The target was the PTS system fructose-specific EIIABC component, or a domain of it: MKIVDLLKKDYIVEELVSSGKQEVLEELSQRILKHNRTFEPDAMIRTLMDREKLGSTGIGEGIAIPHGRLDGLEEVIVAFGRSLRGIDFDALDGRPVYLFFLLLAPEHAATEHLKVLARISRMLKDQNFRTRLMEAPSGDEIYRIITEKDGQT

The starting binder was a nanobody: QVQLVESGGGVVQTGDSLMLSCTVSGHPFSKFAMGWFRQTPRKQREFVAAISSSGGRTIYGNSVKGRFTVSRDNAKNMVYLRMNSLKPEDTAVYFCAVSLFPNEEITEPELAAYWGQGTQVTVSS

A model of the two together, with the target as the first chain:
Amino acid sequence: MKIVDLLKKDYIVEELVSSGKQEVLEELSQRILKHNRTFEPDAMIRTLMDREKLGSTGIGEGIAIPHGRLDGLEEVIVAFGRSLRGIDFDALDGRPVYLFFLLLAPEHAATEHLKVLARISRMLKDQNFRTRLMEAPSGDEIYRIITEKDGQT
Amino acid sequence: QVQLVESGGGVVQTGDSLMLSCTVSGHPFSKFAMGWFRQTPRKQREFVAAISSSGGRTIYGNSVKGRFTVSRDNAKNMVYLRMNSLKPEDTAVYFCAVSLFPNEEITEPELAAYWGQGTQVTVSS
């Protein structure tokens, strides 16, 4: 399963304006809801925040991969957000987060989300990829960088 | 510094049982899921078993389901793999791994943050 099949250009937030954990999850969720009116906003935020309460998905090195399960999904949805300022996301290394991949998975898919998480994590191990995302001049370029990396993985 | 040390490997006969242990130091182990993988020469690491941070959820590879049991003791920073009804096909180096994420089971090698050095299990016919 490729990220290019799950991430739409519309789901890219070029510059996040949020300053905290719940705010950034709301900002990313609103980008999805703008183009996908079948989901309940409160349910989406609740599943993401409930997952964060089990332990931060800010895994260090400026990266977070917030995720949750949502009723009514047929396939995984991926969104992306960047903050050049950095956001306090309670990351495991205590540092700000700059790059966010948000993942919403179907309730029935027992381990499918782990395969998507693994693919995103593999891409983010590449420091050059992370640097290119931070330096990208636009959301269109961010999308191109992600799809190029996904094709190489 | 994070260190994972597997032990309990050895040479056994078909049908025997064996218990592997993994000690984790330098890591907040009790908040993270753990996994067991195995590798034979010329092959990629194969998923064996995963266990949630609390121990409440386990996942098994198809080739070992019903024969292997993963467990953990968070007070001792240990994870275990009990292997029953061993077959020659179970011969491999067994590795333990710590998840990148709190509470996410490791069913893919890319989800591991840290690996042990491995312990050899050899099952004779």

The site comprised helical residues (R51, L54 and a face running from L114 to K125), the strand residue H67, and loops bearing T57, I59, I65 and L92. The nanobody, numbered sequentially here, engaged it through its third binding loop, CDR3. Binder F101 and L111 met largely hydrophobic surfaces, while E104 and E110 formed salt bridges with target R51 and R122, respectively. All structures and verdicts on binding came from computation, not measurement. At each step, a script made swaps in the reference, the best design up to that point.

## Step 1: P28T + G56S + N103D

Binder P28 in CDR1 and G56 in CDR2 had no lasting contact with the target, while N103 in CDR3 rested against target L54. The variant ranked higher and became the reference. T28 and S56 also lacked steady contacts and D103 only grazed L54, but neighboring E104 gained packing against target L114 and L117. That may have helped, though no single swap could be credited.

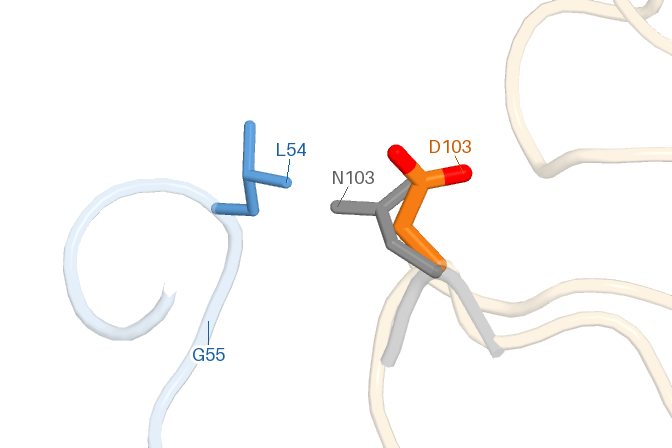
N103D is shown near target L54 and G55, with the old side chain gray, the new one orange and target residues blue. In every panel, a dashed line is a polar contact in that particular model; a bond that most other predictions lack is treated as absent in the text.

## Step 2: E104I + T107A

Besides pairing with target R51, binder E104 hydrogen-bonded to H67 and H113 and lay against L114 and L117. Binder T107 also touched L114. The swaps were predicted to be severely damaging, and no reliable pose emerged. Isoleucine can form neither a salt bridge nor side-chain hydrogen bonds, a likely cost, although T107A may have contributed.

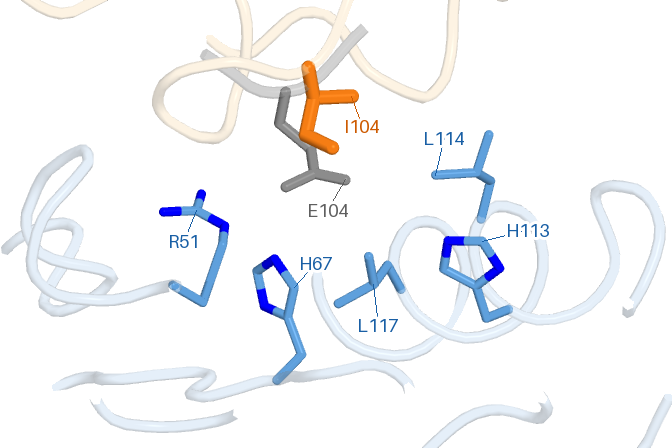
E104I is shown with target R51, H67, H113, L114 and L117.

## Step 3: E108M + E110D + A112Q

In CDR3, E108 lay against target K115 and A118, E110 met A118 and R122, and A112 brushed K125. This combination ranked lower. M108 contacted target L114, Q112 still brushed K125, and D110 kept the salt bridge while adding a backbone hydrogen bond to S121. The pose shifted, bringing binder V2, H27 and T28 onto the target but drawing F101 off T57, I59 and I65. That lost packing may have outweighed the gains.

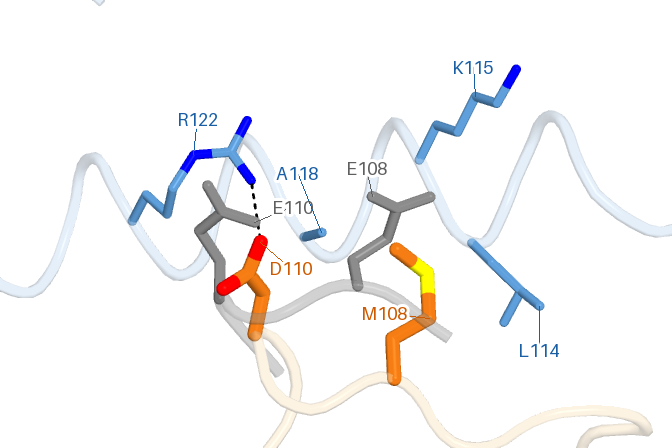
E110D and E108M appear beside target L114, K115, A118 and R122.

## Step 4: E108N

This swap shortened and neutralized binder E108, which touched target K115 and A118. The variant was predicted to bind far worse and could not be placed with confidence. Losing a negative charge near K115 might have mattered in this background, although the two had formed no salt bridge.

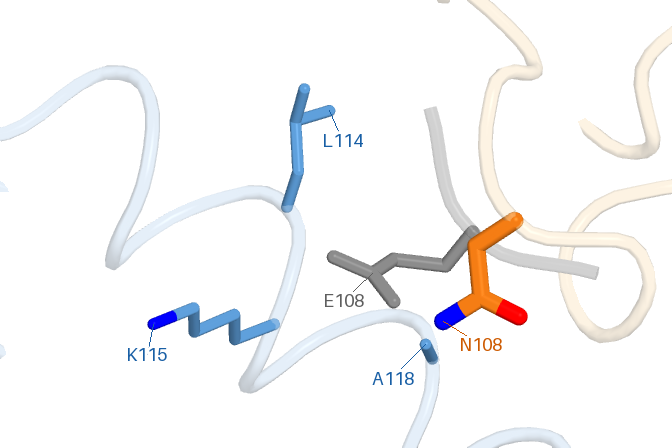
E108N is shown beside target L114, K115 and A118.

## Step 5: F32D + E104I + L111Q

F32 in CDR1 leaned on target L92. In CDR3, E104 bonded to target R51, H67 and H113, and L111 covered L114, L117 and A118. Together the swaps were computed to be highly unfavorable, leaving the binding mode uncertain. Hydrophobic contacts had turned polar and a charged anchor had turned hydrophobic, so any of the swaps could have been responsible.

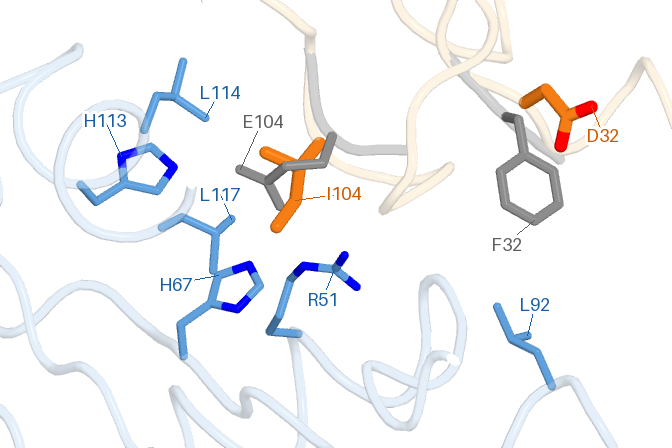
E104I and F32D, laid onto the earlier design's pose, appear with target R51, H67, L92, H113, L114 and L117.

## Step 6: L100Y + F101S

Binder L100 only skimmed target I59, L92 and S121, whereas F101 nestled among T57, I59, I65, H67 and L117. The pair ranked far lower, with no dependable pose. Serine probably could not fill the space left by the aromatic ring, though the bulkier Y100 may also have interfered.

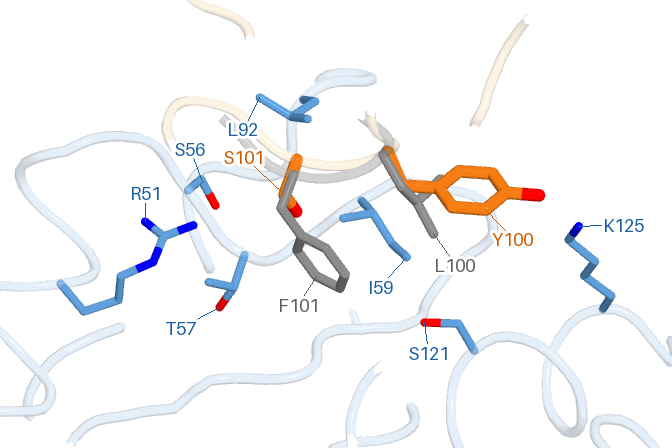
F101S and L100Y are overlaid on the earlier design's pose, near target residues including T57, I59, L92 and S121.

## Step 7: E110L

Binder E110 sat against target A118 and paired with R122. Leucine here was predicted to be very damaging. No convincing complex was obtained, which suggested that hydrophobic bulk could not replace the attraction between carboxylate and arginine.

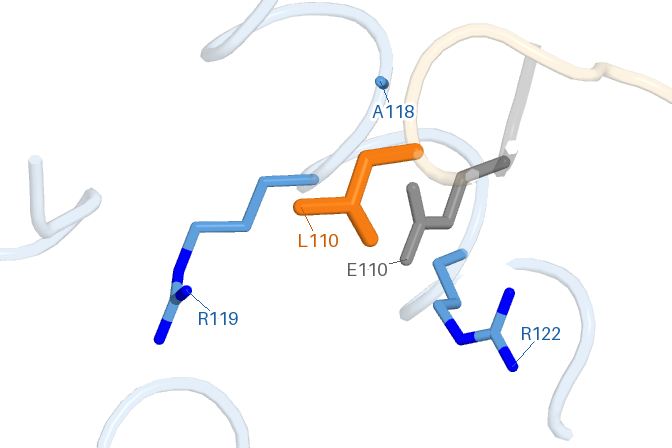
E110L is shown with target A118, R119 and R122.

## Step 8: F32L + E105T + T107F

Binder F32 contacted target L92, while T107 and, faintly, E105 touched L114. Predicted binding was much worse, and the nanobody's placement was unresolved. A phenyl ring at 107 may have crowded the target helix, but its effect could not be separated from those of the other swaps.

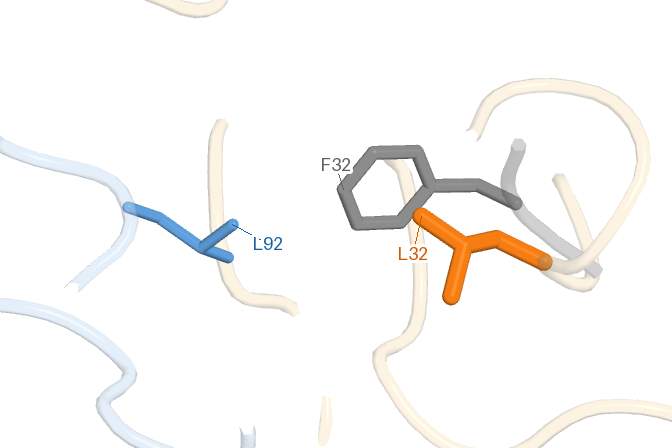
F32L appears next to target L92.

## Step 9: L100S + L111S

Two CDR3 leucines became serines: L100, in light contact with target I59, L92 and S121, and L111, seated on L114, L117 and A118. The design ranked far below the reference and gave no trustworthy pose. Loss of hydrophobic cover over the helix was a plausible cause.

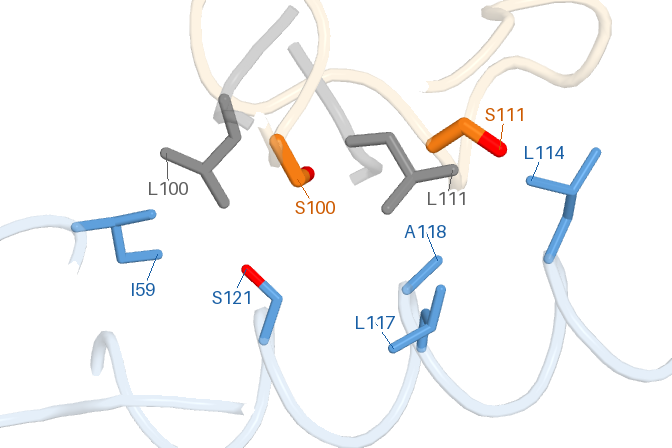
L111S and L100S are shown with target I59, L114, L117, A118 and S121.

## Step 10: L100A + E110Q + L111N

The same binder leucines were changed, now along with E110, the partner of target R122. The result was computed to be strongly unfavorable. With the pose in doubt, the reason could only be inferred: the swaps removed both nonpolar surface and the charge needed for a salt bridge.

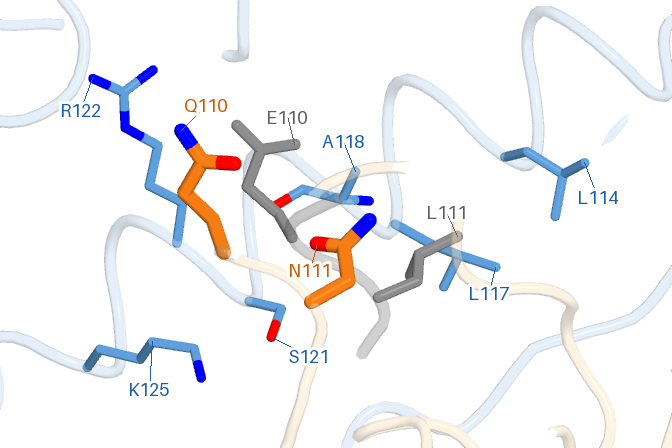
E110Q and L111N appear with target L114, L117, A118, S121, R122 and K125.

## Step 11: T107A

Binder T107, which rested on target L114, was trimmed to alanine. The variant was predicted to bind worse. A107 scarcely reached L114, so reduced packing was the likely cost. This milder loss implied that E104I had added substantially to the damage in step 2.

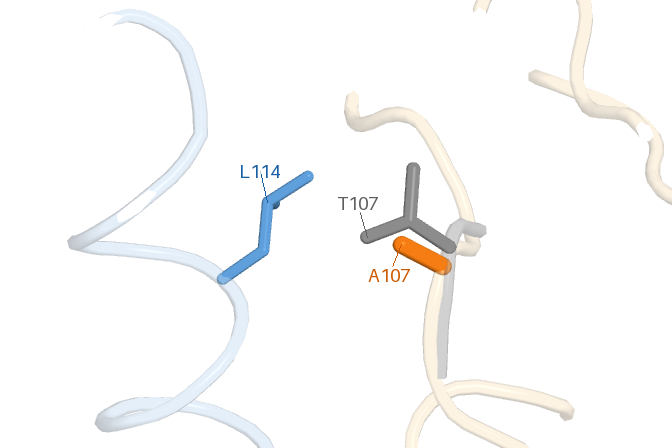
T107A is shown beside target L114.

## Step 12: D103K

This swap reversed the charge of binder D103, which grazed target L54. It ranked much lower. K103 made fuller contact with L54, but binder E104 lost its packing on target L117. Repulsion between the lysine and target R51 may have unsettled the loop.

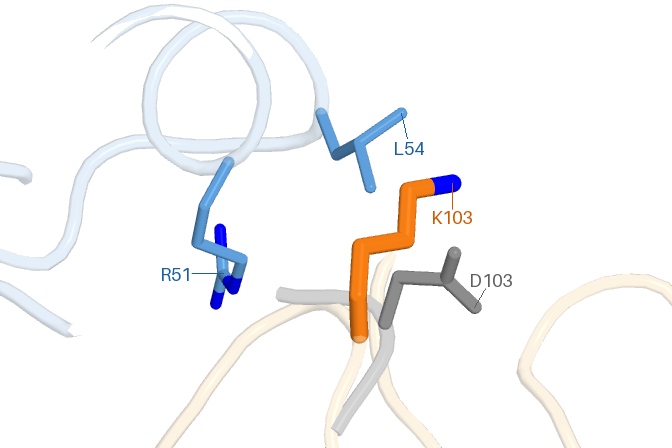
D103K appears with target R51 and L54.

## Step 13: D103Y + E108N

Binder D103 had only a glancing contact with target L54, and E108 lay against K115 and A118. The pair was predicted to be advantageous and was carried into the new reference.

Y103 settled against target R51 and L54, and N108 against L114. The loop's polar contacts also changed hands: binder E105 took over from E104 the salt bridge to R51 and the hydrogen bond to H67. Binder P102 lost its backbone hydrogen bond to R51 and gained contact with target S56. Because E108N alone had been very damaging, the tyrosine evidently made the difference, perhaps by supporting this rearrangement with its broad ring. Whether N108 now helped or was merely tolerated remained unknown.

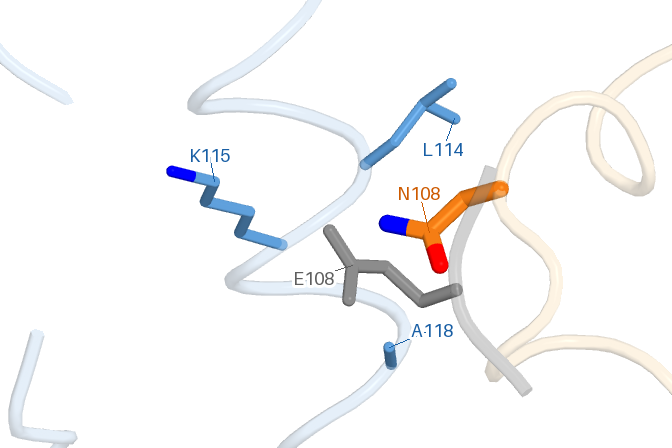
E108N is shown with target L114, K115 and A118.

## Step 14: Y103N

Binder Y103, lying against target R51 and L54, was returned to the original asparagine. The reversion ranked lower. N103 hydrogen-bonded to the L54 backbone and binder P102 regained its bond to R51, but E105 lost its bonds to R51 and H67. This supported the idea that the ring helped position E105.

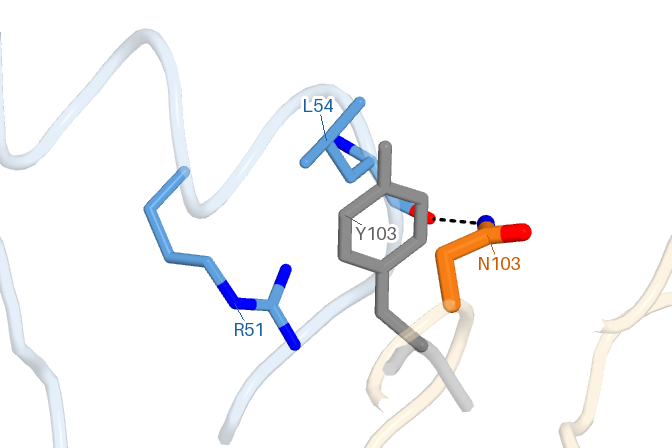
Y103N appears beside target R51 and L54.

## Step 15: F101Q + P102G + E110N

Binder F101 occupied the patch around target I59 and I65, P102 lay along G55, S56 and L92, and E110 paired with R122. Far worse binding was predicted, and no clear pose was found. The ring, the rigid proline and the charge had all gone at once, so each loss was a possible cause.

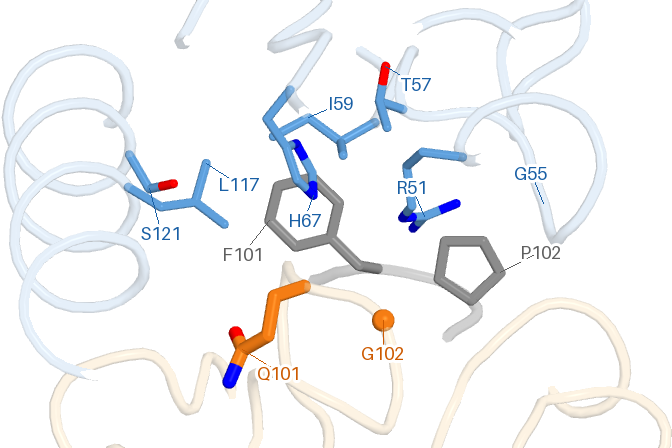
F101Q and P102G, superposed on the earlier design's pose, appear with target R51, G55, T57, I59, H67, L117 and S121.

## Step 16: Y103P

Proline replaced the binder tyrosine that covered target R51 and L54. The swap was computed to be very unfavorable. P103 had no persistent target contact. Although binder K31 and L100 gained contacts, F32 left target L92 and F101 came away from T57 and I65. A second consecutive proline probably distorted the loop.

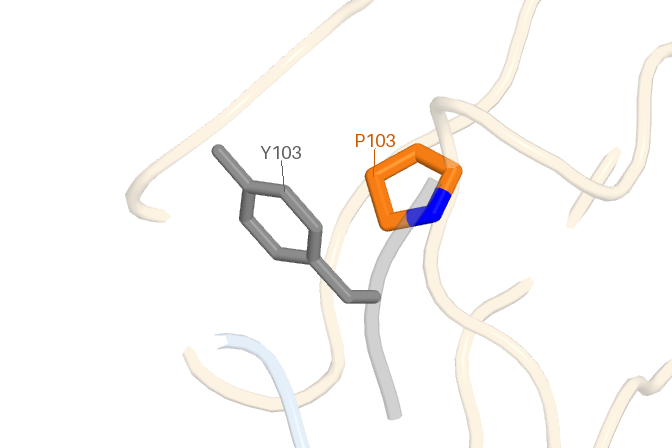
Y103P is shown with the old binder laid onto the new pose and no target residue near enough to draw.

## Step 17: Y103R + T107R + L111D

Binder Y103 touched target R51 and L54, T107 now just brushed L114, and L111 rested on L117 and A118. With all three charged, the design ranked far lower and had no credible pose. An arginine near target R51 and charges against the hydrophobic helix face were plausible liabilities.

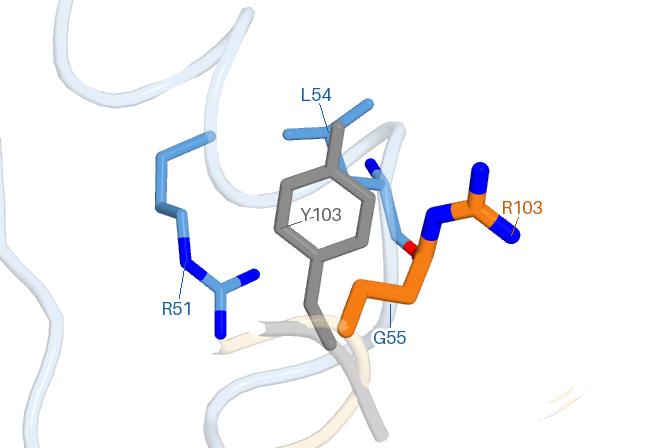
Y103R appears with target R51, L54 and G55.

## Step 18: F32R

In CDR1, binder F32 leaned on target L92. With arginine there, the design was predicted to bind better and became the reference. R32 kept the L92 contact and added a hydrogen bond to the backbone of target I59. Its long side chain likely preserved the packing while supplying a donor that phenylalanine lacked.

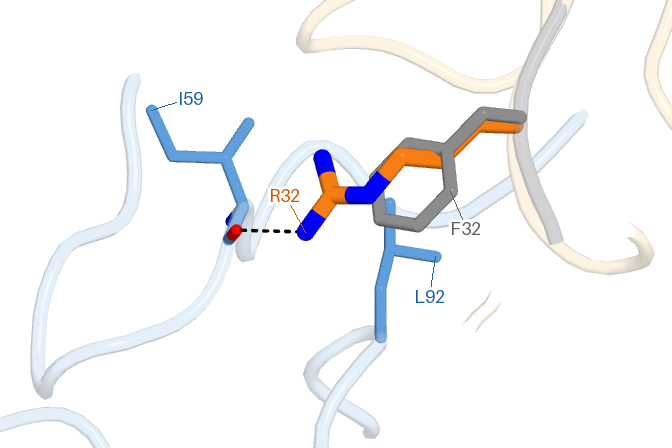
F32R is shown with target I59 and L92.

## What the predictions favored

The best design carried P28T + F32R + G56S + N103Y + E108N and ranked far higher than the start, with a confidently predicted interface. Its sequence was: QVQLVESGGGVVQTGDSLMLSCTVSGHTFSKRAMGWFRQTPRKQREFVAAISSSGSRTIYGNSVKGRFTVSRDNAKNMVYLRMNSLKPEDTAVYFCAVSLFPYEEITNPELAAYWGQGTQVTVSS

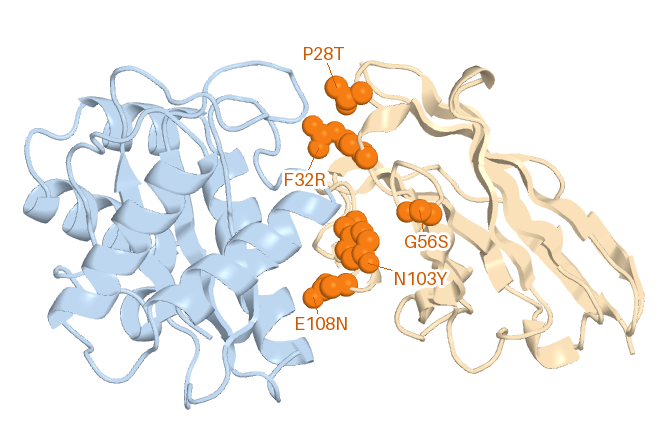
The whole final complex is shown with the target pale blue, the binder pale orange and side chains that differ from the start as orange spheres.

The predictions favored a hydrophobic CDR3 center flanked by acids. The aromatic F101 covered target T57, I59, I65, H67 and L117, with P102 against the adjoining loops and the aliphatic L111 on L117 and A118. One carboxylate engaged target R51 and H67, supplied first by E104 and finally by E105, while another at E110 paired with R122. Tyrosine was preferred at binder position 103, beside target L54, and arginine at 32, where it combined packing with a hydrogen bond to the target backbone.

Single swaps argued against lysine or proline at 103, leucine at 110 and, less strongly, alanine at 107 or a return to asparagine at 103. Asparagine at 108 featured in an improved design only alongside Y103. Polar replacements for F101 or L111 always ranked far lower, although these were tested only together with other swaps.